The surface that the binder covered on the S-adenosylmethionine decarboxylase proenzyme from Parvarchaeum was formed mainly by two helices and the loops beside them. It mixed hydrophobic side chains with acidic, basic and neutral polar ones. The binder, a 93-residue miniprotein, faced it with its third and fourth helices.

Target sequence: MKKRFKKSNVFESNLVPVIGKHMFGNLWDIDDSILKNLELLKNVVIEAAKTGNLHIIDIMERQFNQKDSPDLGGVSIIALITESHISLHTWPESRYATVDIYSCGSESNPVMAFDYIVSVLKPVSYKVFSADRSTISEKNDSKVFNNL

Starting binder: SDELVDAILDIDEDEVLDAAQAILRESAEKAAEEAEDADDDDRRQAELMAIIKAQGSIYRIVEKLYQEGQISEDQALSLAAIIRKAANDYLSN

Computed backbone of the complex, before any changes:
């Protein structure tokens, strides 16, 4: 007679769900002097993180030159946070920026962090997207691939 | 600070706008005074830095009141738009 092992109901529910919120967007027609300002933009990311209750572990930043010029160009900032990341990339030559805020955790507010960034960068227009990155997600506009 | 919190709890848009503008103005004026010996570019940089940090502080007051259940999510988003207007009006001057 085979022994049967039954998982306890406690252990069947012990998988920790991940609640992931991903806010990202395209920001058009921003003053190019703002988009070239590395120190300001780094502090915008830091303040956005505070506003969204996102805790930065480490931050990387780099400023590039404009094509074929020694003039200062776009900025890239990537902040590692305890539960994911924030990124900001700028193209002053196009008066354009992209923002990504991916966070996990019930106490985070990426919507407020994104709105803060919009308020300080002052794009004439912007488009925002959101994605549910949770362990149980709606599958609209996406495919699930199973490894058989 | 107390004036901003009271305006937020009363959901008085004009008072929120006025209080936010006052906080932003004071922060920028203090930064400019502390950088009075700097050139114009460095003084402007100090002002911009102070303004974005003050905007962040005001946003965090709204978020805290929402998390404490004193305002709704829709109210918090509406107040964020008023703070954005305050910053735009101030910086345009």

All structures and binding outcomes described here came from computational prediction, and none was measured in an assay. Each candidate was compared with its parent, the best design up to that point.

What K53V/Y59F produced was essentially unaltered predicted binding, and the starting design remained the parent. Both replacements lay in the third helix. Val53 rested against the target's Glu47, as the lysine had. Phe59 kept the tyrosine's contacts with the target's Thr51, Met112, Asp115, Tyr116 and Ser119 but, lacking a hydroxyl, lost the hydrogen bond to Asp115. That bond seemed dispensable here, although small gains elsewhere may have offset its loss.

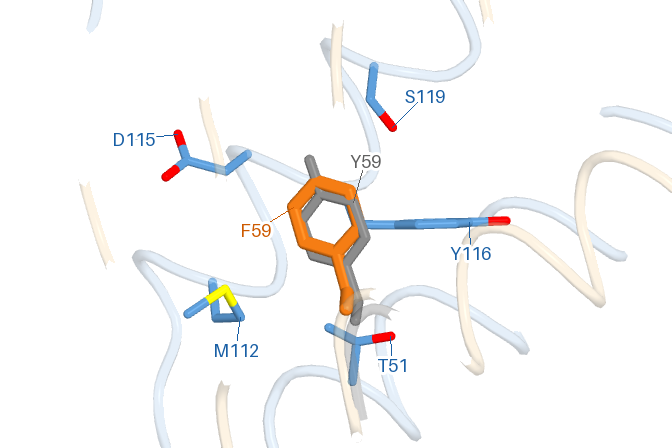
Y59F, with the old side chain in gray, the new one in orange, and the target's Thr51, Met112, Asp115, Tyr116 and Ser119 in blue. The close-ups each come from a single predicted structure, whose polar contacts are dashed; the discussion ignores those that don't recur across predictions.

The binder bearing I52V was predicted to perform much like the parent and was not kept. In the third helix, Ile52 had nestled among the target's Leu40, Asn43, Val44 and Val120, with a backbone hydrogen bond to Tyr116. Valine, one carbon smaller, retained that bond and the contacts with Leu40 and Val44. Giving up the others carried no evident cost.

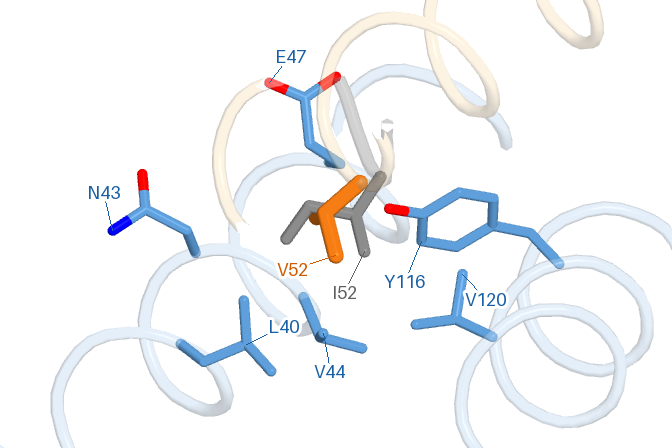
I52V among the target's Leu40, Asn43, Val44, Tyr116 and Val120.

Carrying L48W, the binder was expected to bind about as well as the parent, which stayed in place. Leu48, in the third helix, had only grazed the target's Leu40, whereas the larger indole lay against both Leu40 and Ser33. This edge of the interface apparently had room for bulk but did not reward it.

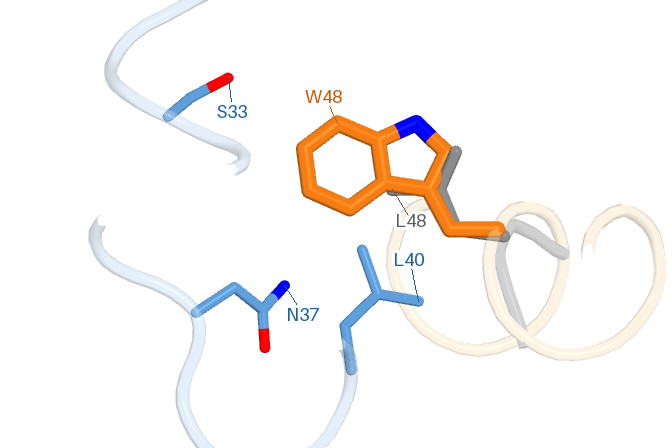
L48W beside the target's Ser33, Asn37 and Leu40.

According to the prediction, the E13T/L91E variant bound the target better than the parent, and it became the new parent. Position 13, in the second helix, made no lasting contact with the target as either residue. Leu91, in the fourth helix, had leaned on the target's Lys122. A glutamate could complement that lysine's charge, but Glu91 formed no steady contact in this model. Elsewhere, the binder's Gln55 and Tyr59 gained hydrogen bonds to the target backbone at Ser119 and Asp115, respectively. The contacts did not reveal which replacement was responsible.

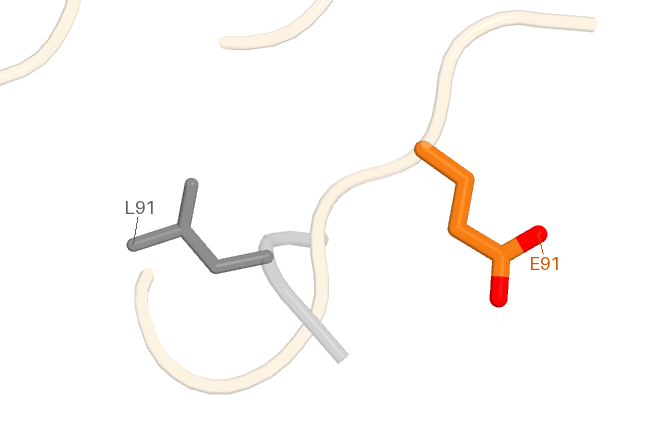
L91E, with the old binder laid onto the new pose and no target residue near enough to be drawn.

Relative to the parent, Q45Y/R60E greatly weakened the predicted association and was set aside. Both sites lay in the third helix. Gln45 had hydrogen-bonded to the target's Asn37 and Glu39, while tyrosine merely touched Asn37. Arg60 had formed a salt bridge with the target's Glu47 and lain along Lys50 and Thr51, of which glutamate kept only the Lys50 contact. The recently gained backbone hydrogen bonds also disappeared. Reversing a charge beside Glu47 was a plausible cause, though the loss at position 45 could have contributed.

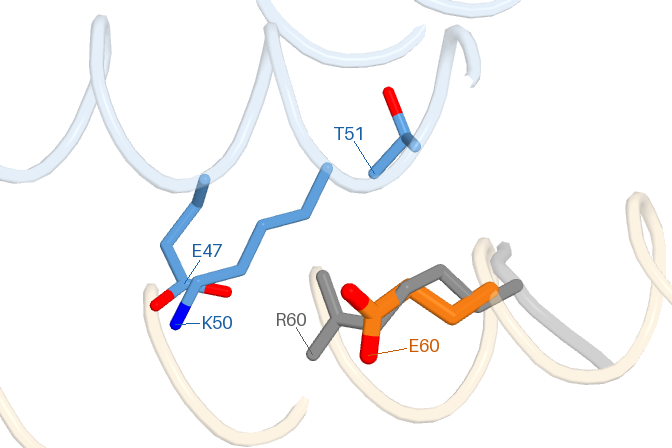
R60E near the target's Glu47, Lys50 and Thr51.

What K53R/A80E produced was far weaker predicted binding, and neither replacement was retained. The complex could not be modelled with confidence, so only the old contacts offered clues. The binder's Lys53 had touched the target's Glu47, and arginine preserved its charge. Ala80, in the fourth helix, had sat just within reach of the target's Met112 and Asp115. A glutamate there might have crowded the methionine or repelled the aspartate, but it was never tested alone.

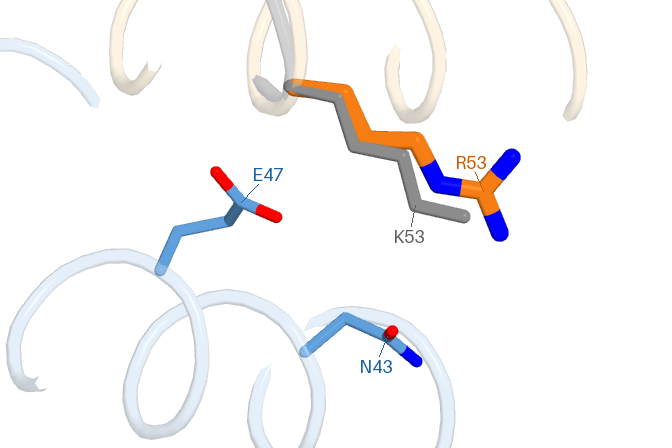
K53R near the target's Asn43 and Glu47, with the variant laid onto the parent's pose.

The binder bearing Y59I/R84N was predicted to fall far short of the parent and was dropped. It too had no reliable placement on the target. The binder's Tyr59 had supplied a broad ring and hydrogen bonds to the target's Asp115, while Arg84, from the fourth helix, had formed a salt bridge with the same aspartate. Isoleucine offered neither ring nor hydroxyl, and asparagine was short and uncharged. Together they probably left Asp115 without its partners.

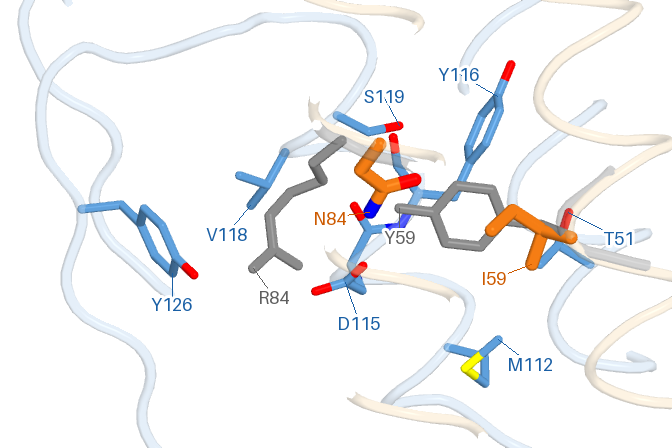
Y59I/R84N laid onto the parent's pose, near the target's Thr51, Met112, Asp115, Tyr116 and Ser119.

Carrying G56N, the binder was expected to bind far worse than the parent, which was retained. Gly56 lay in the third helix, in faint contact with the target's Glu47, Thr51 and Tyr116. The variant yielded no trustworthy pose, but this single replacement suggested that the helix passed too close to the target to accommodate an asparagine. A residue with few contacts could evidently matter through its small size.

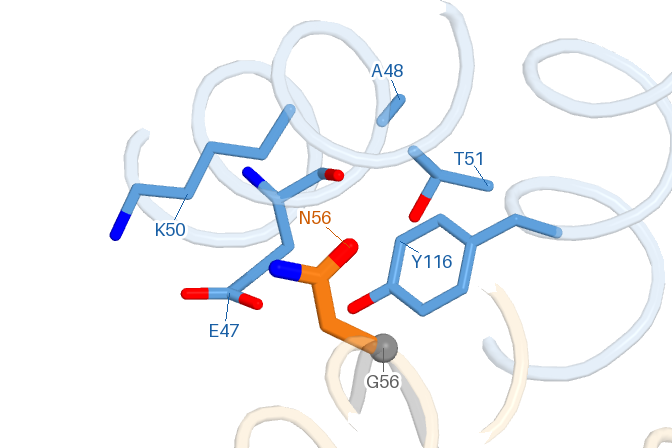
G56N laid onto the parent's pose, near the target's Glu47, Thr51 and Tyr116.

According to the prediction, the M49N variant bound worse than the parent, and it was not adopted. Met49, in the third helix, had stretched across the target's Glu39, Leu40 and Asn43. Asparagine formed hydrogen bonds with Glu39 and Asn43 but left Leu40. Polar bonds that must compete with water were probably poor compensation for the lost nonpolar cover.

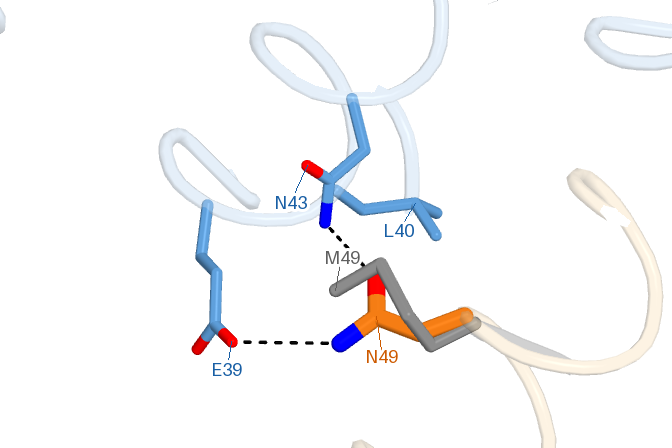
M49N facing the target's Glu39, Leu40 and Asn43.

Relative to the parent, which now carried E13T/L91E, I52V strengthened the predicted association and was carried forward. This time valine kept all of the isoleucine's contacts, with the target's Leu40, Asn43, Val44 and Val120, as well as the backbone bond to Tyr116. The binder's Gln55 gave up its bond to the Ser119 backbone but settled against Tyr116, and Arg84 reached Val118. The smaller side chain may have let the helices seat differently. Since the same replacement had been neutral earlier, its benefit appeared to depend on the background.

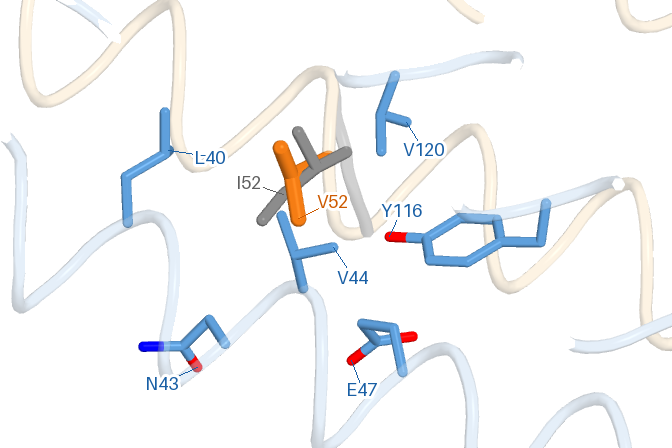
I52V in the E13T/L91E background, with the target's Leu40, Asn43, Val44, Tyr116 and Val120.

What Y59E produced was much weaker predicted binding, so the binder kept its tyrosine. The ring had spanned the target's Thr51, Met112, Asp115, Tyr116 and Ser119, but glutamate only brushed the last two and made no hydrogen bond to Asp115. The likely faults were lost aromatic surface and a negative charge near the aspartate. The earlier tolerance of phenylalanine suggested that the ring mattered more than the hydroxyl.

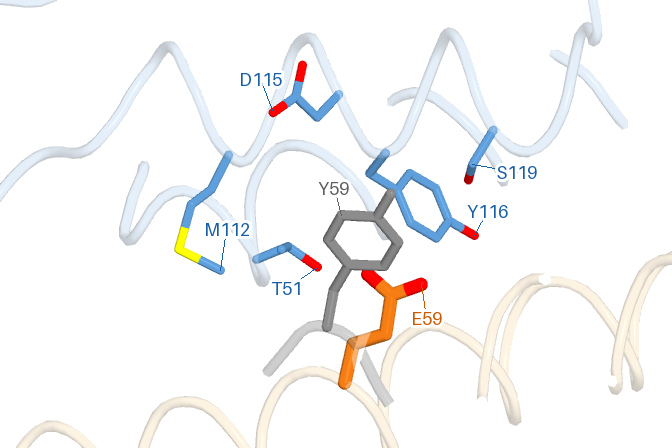
Y59E opposite the target's Thr51, Met112, Asp115, Tyr116 and Ser119.

The binder bearing G56K/E91Y was predicted to underperform the parent by a wide margin and was discarded. No dependable pose emerged. In the current parent, Glu91 formed a salt bridge with the target's Lys122, which tyrosine could not reproduce. Lysine, meanwhile, put a long side chain at the binder's close-fitting position 56. The result with G56N made crowding a likely explanation, without excluding a cost from the lost bridge.

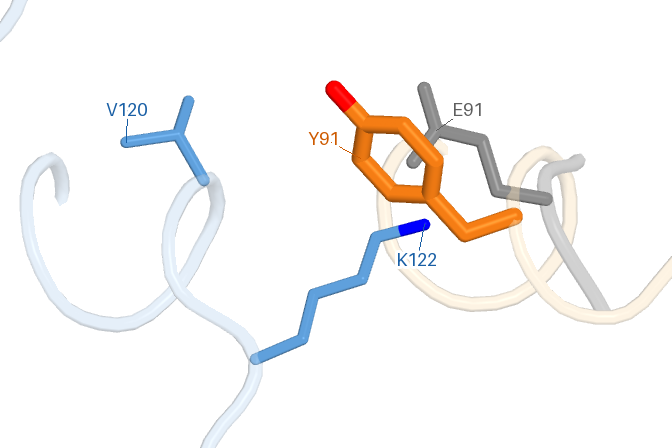
E91Y near the target's Val120 and Lys122, with the variant laid onto the parent's pose.

Carrying M49L/R60K, the binder was expected to bind far worse than the parent, and it went no further. Leu49 preserved the methionine's contacts with the target's Glu39, Leu40 and Asn43, although the binder's neighboring Leu48 lost hold of Ile34 and Leu40. Lys60 kept the positive charge but lost the salt bridge to Glu47 and only skimmed Lys50, Thr51 and Asn53. Arginine's reach and flat guanidinium group may therefore have mattered, though neither replacement was isolated.

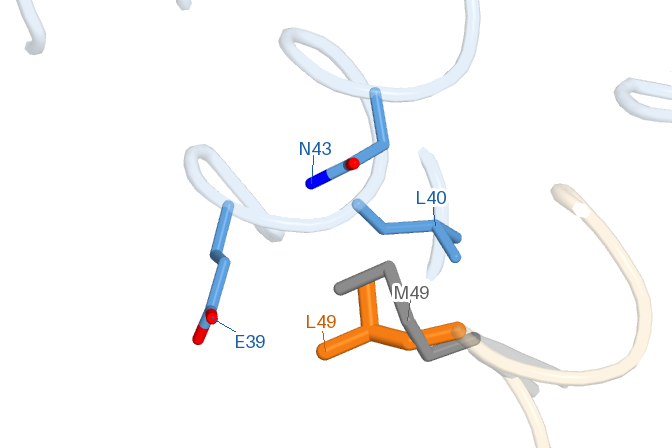
M49L against the target's Glu39, Leu40 and Asn43.

According to the prediction, the G56A/E63N variant bound worse than the parent, which again stood. The methyl group of Ala56 met the target's Glu47 and Tyr116. Farther along the third helix, Glu63 had hydrogen-bonded to the target's loop residues Asn53 and Asn109. Asparagine kept Asn109 but exchanged Asn53 for the Thr51 backbone. The binder's Leu48, Gln55 and Tyr59 also lost contacts, as might happen if the methyl nudged the helix outward, but the shorter residue at 63 could have shared the blame.

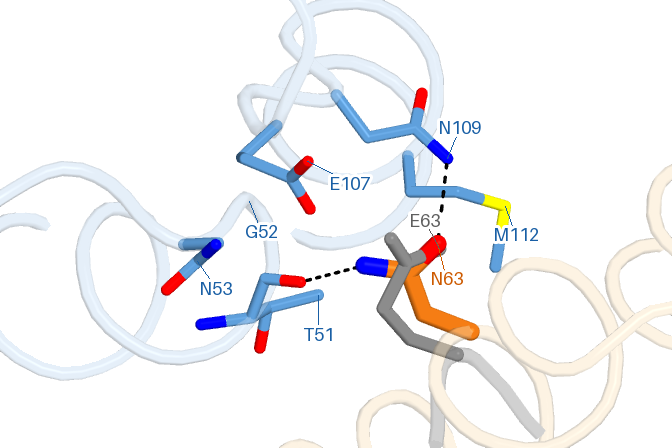
E63N near the target's Thr51, Asn53, Asn109 and Met112.

Relative to the parent, Y59F/E63D sharply weakened the predicted association and was not kept. Phe59 preserved the ring's contacts but lost the hydrogen bonds to the side chain and backbone of the target's Asp115. Asp63 held Asn109 and touched Met112 but no longer reached Asn53. Because phenylalanine had been tolerated earlier, suspicion fell on the shortened acid, although the hydroxyl might have mattered more in this parent.

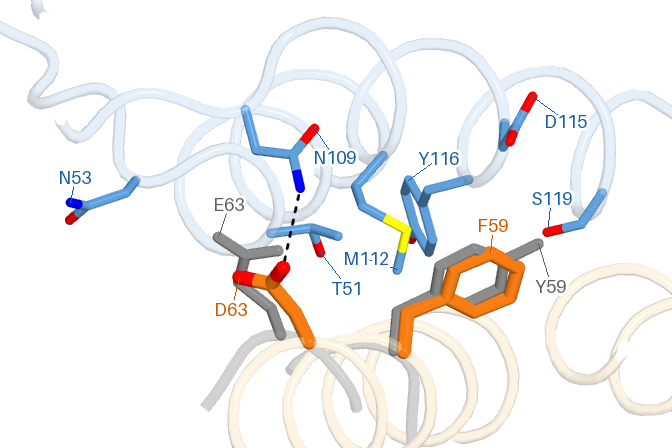
Y59F/E63D with the target's Asn53, Asn109, Met112, Asp115 and Tyr116.

The best design overall carried E13T/I52V/L91E. Its interface was modelled with confidence, and it was predicted to bind far better than the starting binder.

Final binder: SDELVDAILDIDTDEVLDAAQAILRESAEKAAEEAEDADDDDRRQAELMAIVKAQGSIYRIVEKLYQEGQISEDQALSLAAIIRKAANDYESN

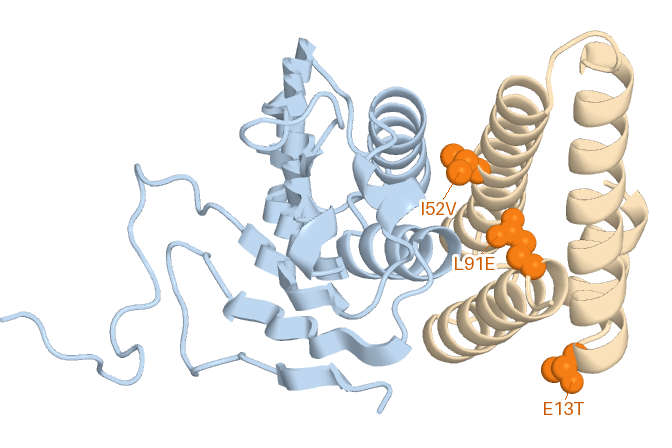
The final complex, with the target in pale blue, the binder in pale orange, and the side chains changed by E13T/I52V/L91E as orange spheres.

Taken together, the predictions favored a binder whose third helix lay close against the target, with glycine at 56 and an aromatic ring at 59, preferably tyrosine, beside the target's Met112, Asp115 and Tyr116. Over the target's Leu40 and its neighbors they favored nonpolar residues, methionine at 49 and a compact valine at 52. On evidence from paired replacements, they also favored long charged side chains around this core: Arg60 for the target's Glu47, Arg84 for Asp115, Glu63 for Asn53 and Asn109, and more tentatively Glu91 for Lys122. Extra bulk at 48 brought no predicted gain. The changes to avoid were a side chain at 56, asparagine at 49, acids placed near the target's Glu47 or Asp115, and shorter substitutes at 60, 63 and 84, even where the charge was preserved.